# Reading a minibinder's interface with a Mesorhizobium DUF2513 protein

The starting design is a helical minibinder of 86 residues that rests against a patch of strands and loops on a DUF2513 domain-containing protein from an unclassified Mesorhizobium. All structures and binding outcomes here are predictions from modelled complexes, not measurements.

Target sequence: MSRSNLEIQDQLRGALMAKLLEGGVIRQNLSSEDFEQPFEAEFHGMNSFDSLFMDMLIWLQQEGFIRHEGFHTGSNGEACVTLCSPTATAMKQLDEKVPGPGPVTVREIVTTSSGPSYESYGRLGAFFGGLIGGYQGSVG

Starting binder sequence: SIIEEIAEIVLEGKNYARVGEIMIKAGKTELTPGEWSFSGMEASKESKKYKFSKEQTKKLVEVIINADSVEEFNKELNKTIEELLQ

This is the structural model for those sequences.
């Protein structure tokens, strides 16, 4: 069963944020080739995943969740982001509960993964994907 | 030496921000911190892919140190890899 585009985006967003939050303030280089395998069934050419990878990181930067020092293309054509780390806005979310069953926090997803659970990454990605809308709507 | 310091980062395969820190401390200005970090990551990927020795990895590090741009780095990295695989 293939995933919807929105489900894929939630899972990728969550996987990226989990990797960065696990590192905390430590700046990391990320490569699309390290994230692409779980999505190989949905992408028929690594260039289309590379574009999604870059778009997701641009979105995360524009929404204020990450910093980085630029994009580069690796020797195999993969997309790379350099010296990437979460912002204080993202770090503040560690003890917030994420959508879905049970009282699971961002920190628990980031720190307890013993192998890939893309359901958990999807919940995390949905959390960050909805955060700005909820934040702006919480005026009262 | 800066070759040894950067080779340690490349062999370890993490903390690539240190590449730029070492280069800036040595007075180099040809690349930005992000570009040096990228060069360290790419050298590390290639060293691991081909299972290069420490001495072979230092040849990749020489490319990092001597490059005047990311474009030159990519070109010279590929050339150096081809030479090491001969």
């Amino acid at each position: 069963m293939s995933r919807s585009n929105l489900e894929i985006q939630d899972q990728l967003r969550g996987a990226l944020m989990a990797k960065l939050l696990e590192g905390g303030v430590i700046r990391q280089n990320l490569s699309s080739e390290d994230f692409e395998q779980p999505f190989e069934a949905e992408f028929h050419g690594m260039n289309s995943f590379d574009s999604l990878f870059m778009d997701m990181l641009i979105w995360l930067q524009q929404e204020g969740f990450i910093r980085h020092e630029g994009f580069h293309t690796g020797s195999n054509g993969e997309a790379c982001v350099t010296l990437c780390s979460p912002t204080a806005t993202a770090m503040k979310q560690l003890d917030e509960k994420v959508p879905g069953p049970g009282p699971v926090t961002v920190r628990e997803i980031v720190t307890t993964s013993s192998g890939p659970s893309y359901e958990s990454y999807g919940r995390l990605g949905a959390f960050f994907g909805g955060l700005i809308g909820g934040y702006q709507g919480s005026v009262g | 030496s800066i070759i040894e310091e950067i080779a340690e980062i490349v062999l370890e395969g993490k903390n690539y921000a240190r590449v730029g820190e070492i280069m800036i401390k040595a007075g180099k200005t040809e690349l930005t911190p992000g570009e040096w970090s990228f060069s360290g990551m790419e050298a590390s990927k290639e060293s691991k892919k081909y299972k290069f020795s420490k001495e072979q990895t230092k040849k990749l590090v020489e490319v990092i140190i001597n490059a005047d741009s990311v474009e030159e780095f990519n070109k010279e990295l590929n050339k150096t890899i081809e030479e090491l695989l001969q």

The binder's helix 3 supplies most of the interface. Its Ser37 hydrogen-bonds to target Asn29, partly through the backbone, and lies against target Leu83. Binder Phe38 covers target His72, Thr73, Gly74 and Cys80, while binder Met41 rests on target Asn29 and Cys80.

Further along the helix, the contacts become polar. Binder Glu42 hydrogen-bonds to the backbone of target Ser75 but sits near another negative charge, target Glu78. Binder Lys45 hydrogen-bonds to target Ser31 and forms salt bridges with target Glu33 and Glu78, and binder Glu46 hydrogen-bonds to target Ser75. From the binder's helix 2, Tyr16 leans on target Asn29 and Glu21 pairs with target Arg27.

Every mutation is in the binder. Each mutant is built from, and compared with, the best design so far, called the parent.

## The central patch around target Asn29 and Cys80

The first mutant, Phe38Pro + Lys49Gln + Asn74Ala, is far less likely to bind, by the model, and has no reliable placement on the target. Proline removes the ring that covers target His72 through Gly74 and Cys80, and it lacks the backbone NH that a helix uses for hydrogen bonding. That makes it a natural suspect, although binder Lys49 and Asn74, which graze target Asn76 and Thr73 respectively, cannot be cleared.

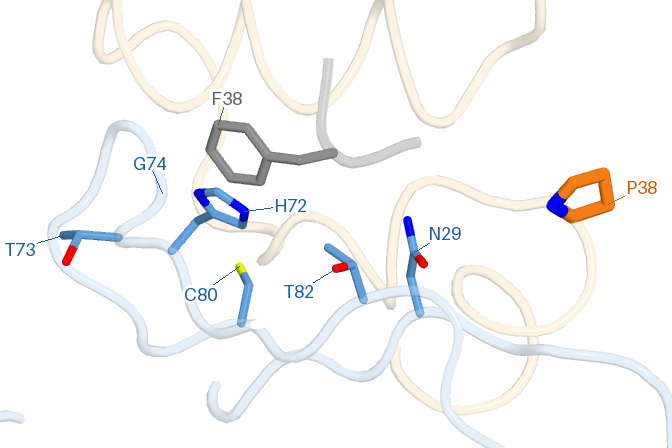
Phe38Pro laid onto the parent's pose, with the old side chain in gray, the new one in orange, and target residues, including His72, Thr73, Gly74 and Cys80, in blue. Throughout, dashed lines are the polar contacts of just the one model drawn; the text counts only contacts that most of the models share.

With Tyr16Ser + Met41Phe, the modelled interface deteriorates sharply. Both original side chains lie against target Asn29. Serine is probably too short to replace the tyrosine contact, and a rigid phenyl ring may not settle where flexible methionine does. The model finds no convincing complex, so neither idea can be checked.

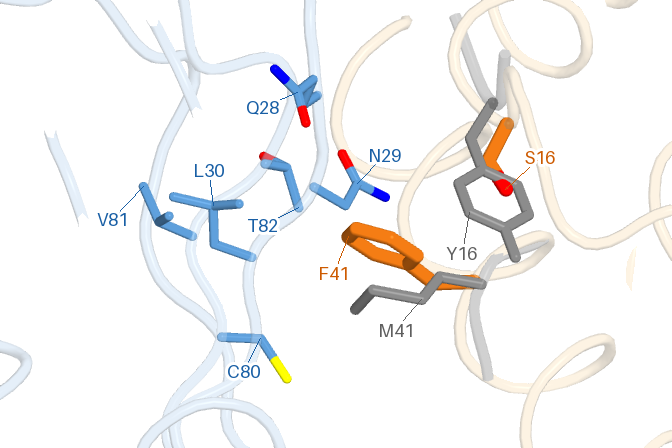
Met41Phe and Tyr16Ser on the parent's pose, near target Gln28, Asn29, Leu30 and Cys80.

Ile9Val + Met41Trp is predicted to bind much more weakly, with no dependable docking position. Binder Ile9, in helix 1, has no lasting contact with the target, so shortening it would presumably act through the binder's own packing. Tryptophan changes the shape presented to target Asn29 and Cys80. The result counts against this pair in these surroundings, without showing what either mutation does alone.

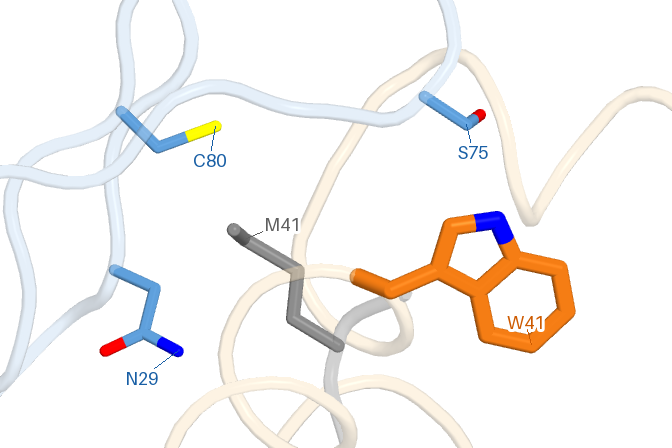
Met41Trp on the parent's pose, with target Asn29, Ser75 and Cys80.

For Phe38Tyr + Lys45Gln, binding becomes far less likely, by the model, which cannot place the mutant with confidence. Tyrosine adds a hydroxyl to a packed ring, where it may lack room or a hydrogen-bond partner. Glutamine removes the positive charge that pairs with target Glu33 and Glu78. Either change could account for the decline.

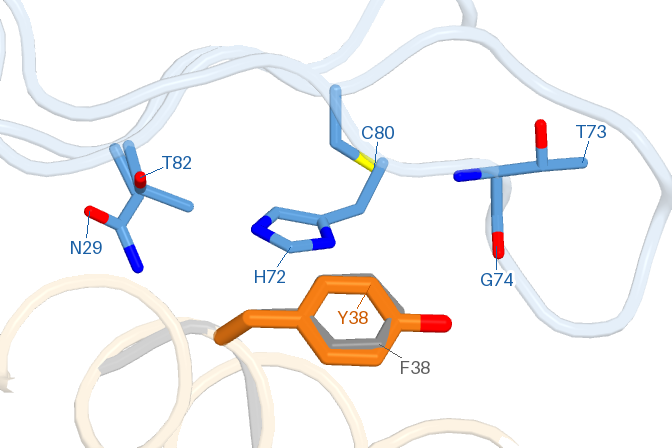
Phe38Tyr on the parent's pose, among target His72, Thr73, Gly74, Cys80 and Thr82.

Ala17Phe + Gly34Thr makes the modelled interface deteriorate severely, leaving no well-defined complex. Binder Ala17 brushes target Arg27 and Leu83, and binder Gly34 lies just within reach of target Glu69, His72, Thr82 and Leu83. Light contact need not mean spare room: these small residues may be what lets the helices approach the target closely.

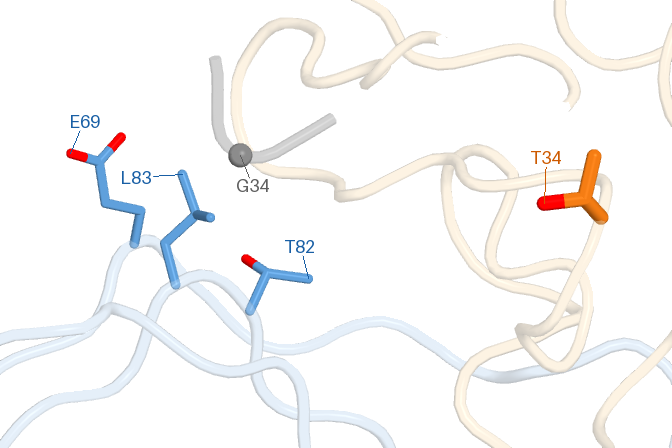
Gly34Thr on the parent's pose, facing target Glu69, Thr82 and Leu83.

## Helix 3 beside target His72 and the Ser75 loop

Glu42Met + Lys59Glu is predicted to bind more weakly than the parent, which is still the starting design. The binder adopts a different pose, in which Met42 only skims target Asn47. Methionine removes the like-charge pairing with target Glu78, but it also gives up the hydrogen bond to the backbone of target Ser75, which may help position the helix. Binder position 59, in helix 4, has no stable target contact before or after.

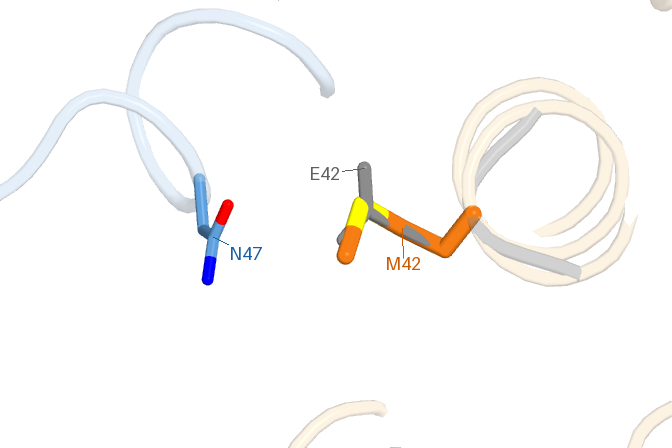
Glu42Met near target Asn47, with the parent laid onto the mutant's pose.

Shortening two acidic side chains, Glu35Asp + Glu42Asp, gives a mutant that is much less likely to bind, by the model. No trustworthy pose emerges. Aspartate at binder position 42 keeps the negative charge and may no longer reach target Ser75. Binder Glu35 touches target His72 only lightly, but its share of the loss is unknown.

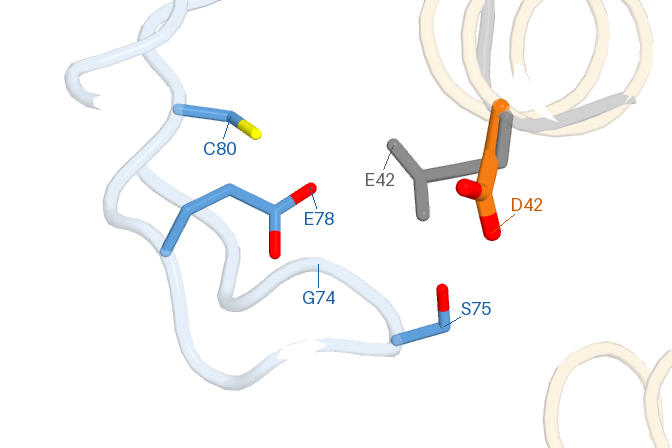
Glu42Asp on the parent's pose, beside target Gly74, Ser75, Glu78 and Cys80.

Predicted binding is far weaker for Asn15Ile + Glu35Asp, whose position on the target is unresolved. In the parent, the loop residue Asn15 just grazes target Ile26, as Glu35 does target His72. Such marginal contacts do not explain so large an effect.

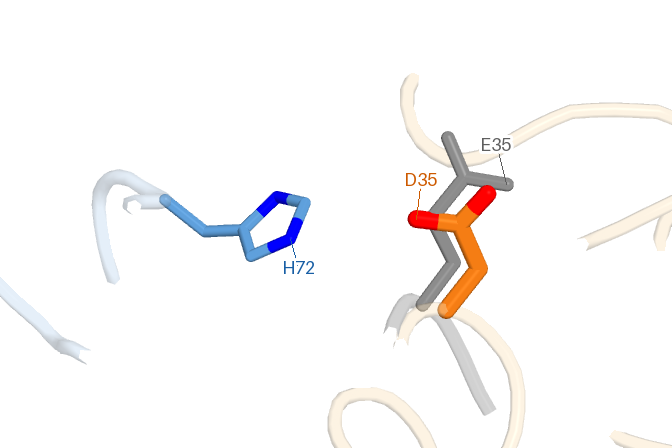
Glu35Asp on the parent's pose, next to target His72.

Under Glu35Val + Glu42Pro, the modelled interface deteriorates drastically and no credible arrangement remains. Proline cannot supply glutamate's hydrogen bond to target Ser75. It also tends to bend helices, and beta-branched valine is a poorer helix former than glutamate, so distortion of the binder's helix 3 is plausible.

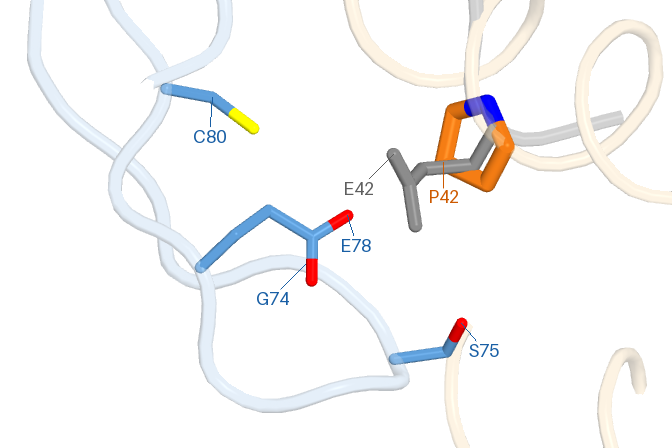
Glu42Pro on the parent's pose, with target Gly74, Ser75, Glu78 and Cys80.

Glu42Gln + Glu46Lys is predicted to bind more tightly and becomes the parent. Binder Gln42 hydrogen-bonds to target Glu78, replacing glutamate's bond to the backbone of target Ser75. Binder Lys46 keeps a hydrogen bond to target Ser75 and adds one to target Asn76. A reasonable inference is that this acidic region prefers a less negative partner that can still form hydrogen bonds, though the two mutations are not tested separately.

Other contacts shift too. Binder Phe38 now also meets target Thr82, and binder Asn74 hydrogen-bonds to the backbone of target Thr73. Binder Lys45 gains a salt bridge to target Asp34 and loses the one to Glu78, while binder Glu21 loses its pairing with target Arg27.

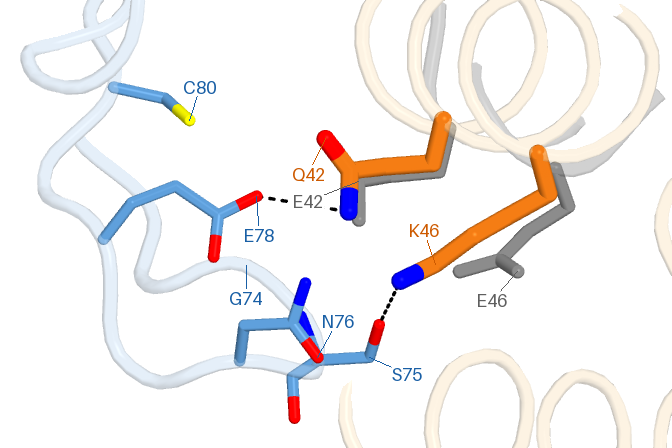
Glu42Gln and Glu46Lys with target Gly74, Ser75, Asn76 and Glu78.

## The face against target Asn29 to Asp34

With Phe38Leu + Met41Trp + Lys45Arg, the modelled interface improves, and all three mutations are carried forward. Binder Leu38 retains packing against target His72, Cys80 and Thr82 but releases Thr73 and Gly74. Binder Trp41 spreads across target Asn29, Leu30 and Ser31, giving up methionine's contact with Cys80. Binder Arg45 forms salt bridges with target Glu33 and Asp34, where the parent's lysine holds Asp34.

Nearby, binder Gln42 leaves target Glu78 to lie against Gly74 and hydrogen-bond to the backbone of Ser75. Binder Lys46 loses its bond to that serine, and binder Val70 settles against target His72.

Recall that Met41Trp fared badly alongside Ile9Val. The smaller Leu38 or the revised polar contacts may now help accommodate tryptophan, or Ile9Val may have caused the earlier loss. One combination is rarely enough to judge a mutation.

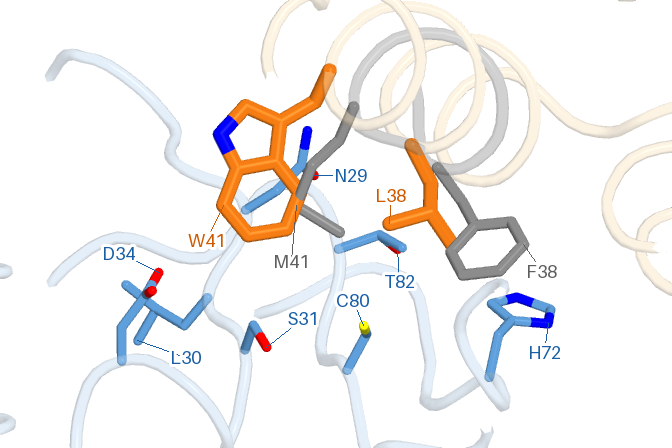
Phe38Leu and Met41Trp with target Asn29, Leu30, Ser31, His72, Cys80 and Thr82.

Ser37Pro + Leu77Ile is far less likely to bind, by the model, and finds no clear seat on the target. Binder Ser37 hydrogen-bonds to target Asn29 and rests against Leu83. Proline has neither a hydroxyl nor a backbone NH, so it probably disrupts that bonding and perhaps the helix. Binder Leu77 has only glancing contact with target Ser75, but its replacement may contribute.

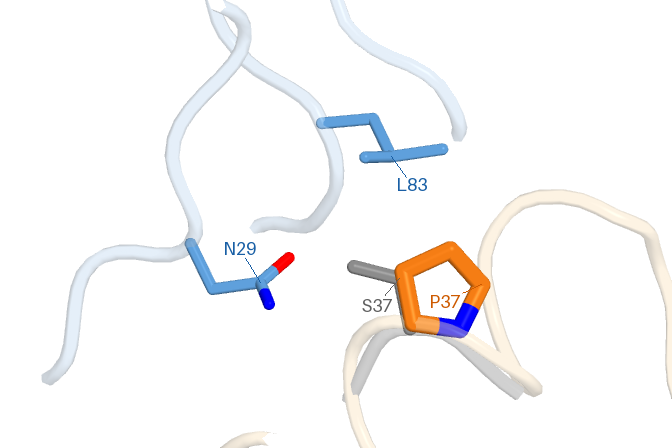
Ser37Pro on the parent's pose, beside target Asn29 and Leu83.

## The rim of the interface and the helices behind it

Ile2Thr + Ile24Lys is more likely to bind, by the model, and takes over as the parent. These positions, in the binder's helices 1 and 2, make no persistent target contact in either design. At the interface, binder Arg45 actually loses its salt bridge to target Glu33, so the contacts do not explain the gain.

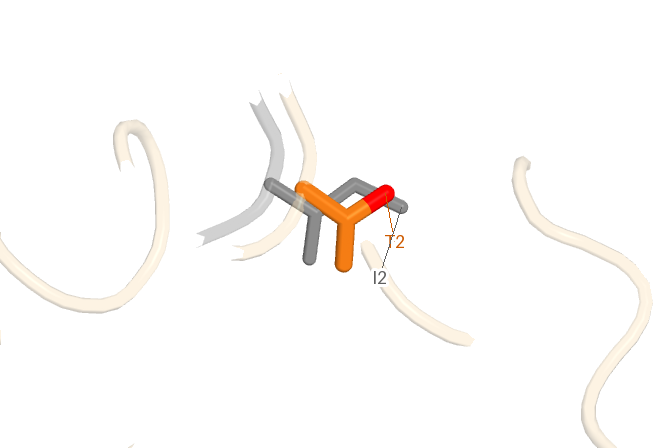
Ile2Thr, with no target residue close enough to be drawn.

Glu35Thr + Asn74Ser brings a steep fall in predicted binding, and the model settles on no definite complex. In the current parent, Glu35 lies against target His72. Binder Asn74, in helix 5, hydrogen-bonds to the backbone of target Thr73, Gly74 and Ser75 and also nestles against Ser75. An amide can donate and accept hydrogen bonds through separate atoms, which suits exposed backbone, and the shorter serine probably cannot span the same stretch. Threonine may also disturb the contact with target His72.

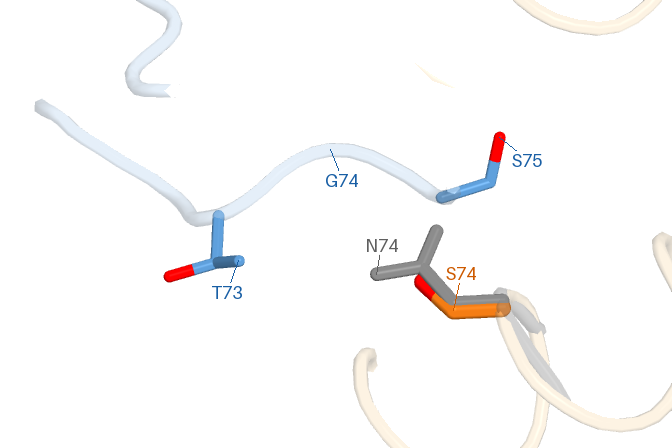
Asn74Ser on the parent's pose, along target Thr73, Gly74 and Ser75.

At the same positions, Glu35Asp + Asn74Tyr causes the modelled interface to deteriorate greatly, with no reliable pose. Tyrosine puts a bulky ring where the compact amide meets the target backbone, and aspartate shortens the side chain lying on target His72. Every mutant containing Glu35Asp has fared badly, which is suggestive, although each carries another change.

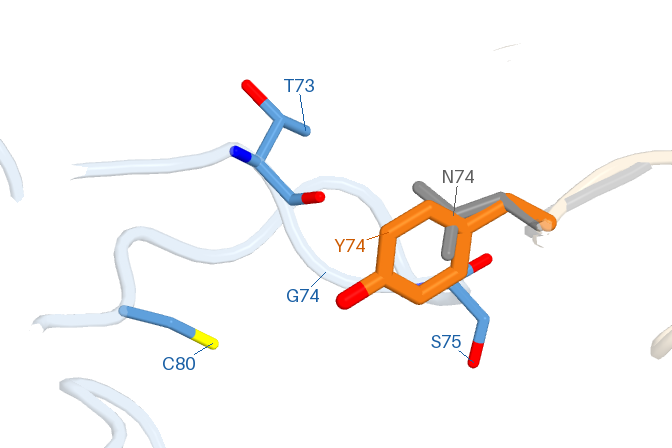
Asn74Tyr on the parent's pose, near target Thr73, Gly74, Ser75 and Cys80.

## Along helix 3 and its neighbours

Trp41Asn + Val70Ser is predicted to bind far more weakly, and its placement becomes uncertain. Binder Trp41 covers target Asn29, Leu30 and Ser31, while binder Val70 meets target His72. Both replacements are smaller and more polar, so lost packing is the likely cause. Even polar target residues offer surfaces that a broad ring can cover.

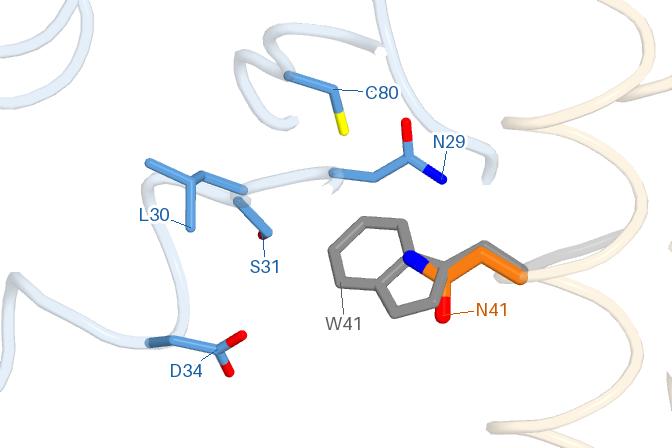
Trp41Asn on the parent's pose, with target Asn29, Leu30, Ser31, Asp34 and Cys80.

The modelled interface improves with Ser39Phe + Lys54Arg, and both mutations are kept. Neither position, in the binder's helices 3 and 4, holds a steady target contact before or after. Elsewhere, binder Ala17 closes onto target Leu83, binder Trp41 reaches target Cys80, and binder Arg45 recovers its salt bridge with target Glu33. Binder Ser37 loses its backbone hydrogen bond with target Asn29, and binder Gln42 no longer lies against target Gly74. The benefit is presumably indirect, perhaps a small adjustment in how the helices sit.

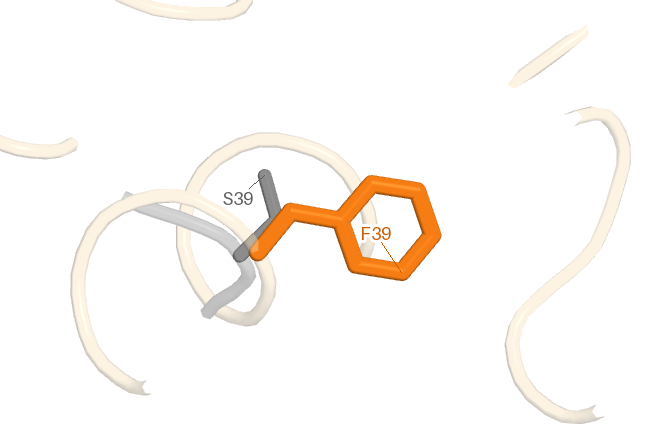
Ser39Phe, with no target residue near enough to appear.

Ala17Leu + Arg45Leu + Asn74Val is much less likely to bind, by the model, which yields no convincing complex. Leucine may crowd the spot where binder Ala17 meets target Leu83. At binder position 45 it cannot form salt bridges with target Glu33 and Asp34, and valine's side chain cannot hydrogen-bond to the backbone of target Thr73 through Ser75. The individual costs cannot be separated.

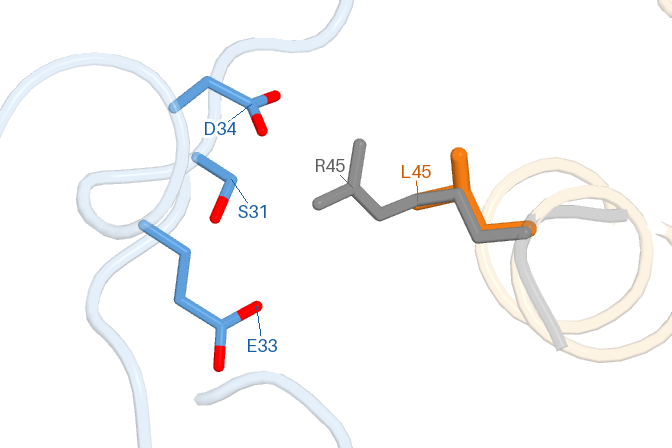
Arg45Leu on the parent's pose, facing target Ser31, Glu33 and Asp34.

## What this target wants from a binder

The best design overall carries Ile2Thr + Ile24Lys + Phe38Leu + Ser39Phe + Met41Trp + Glu42Gln + Lys45Arg + Glu46Lys + Lys54Arg. By the model, it is far more likely to bind than the starting design, and its interface is predicted with confidence.

Final binder sequence: STIEEIAEIVLEGKNYARVGEIMKKAGKTELTPGEWSLFGWQASRKSKKYKFSREQTKKLVEVIINADSVEEFNKELNKTIEELLQ

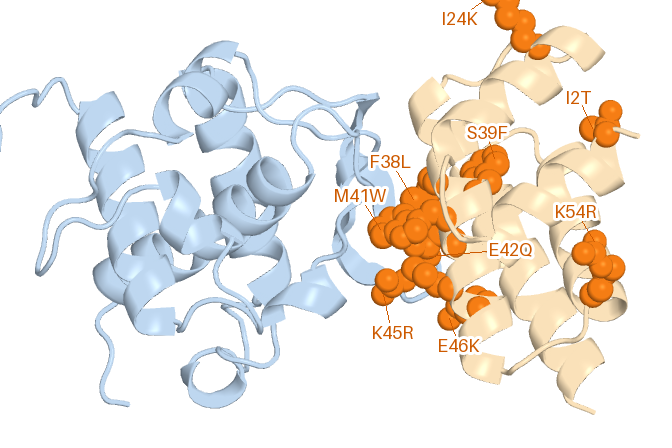
The whole final complex, with the target in pale blue, the binder in pale orange, and side chains that differ from the start as orange spheres.

Because every mutant combines changes, preferences at single positions remain inferences. At the centre of the binder's helix 3, the predictions favor nonpolar packing: Leu38 against target His72, Cys80 and Thr82, together with the broad Trp41 across target Asn29 through Ser31 and Cys80. Beside them, the small binder Ser37 hydrogen-bonds to target Asn29.

Further along, they favor neutral polar or positive side chains near the target's acidic residues. Binder Gln42 hydrogen-bonds to target Ser75, binder Arg45 pairs with target Glu33 and Asp34, and binder Lys46 hydrogen-bonds to target Asn76. From the binder's helix 5, the amide of Asn74 engages the backbone of target Thr73 through Ser75, joined at Ser75 by binder Asn78. The predictions also favor keeping binder Glu35 against target His72 and keeping binder positions 17 and 34 small.

They argue against proline in helix 3, a small polar residue at binder position 41, acids at 42 and 46, loss of the positive charge at 45, and replacement of the amide at 74. Positions away from the interface are also worth exploring, since changes there can improve predicted binding without any steady contact with the target.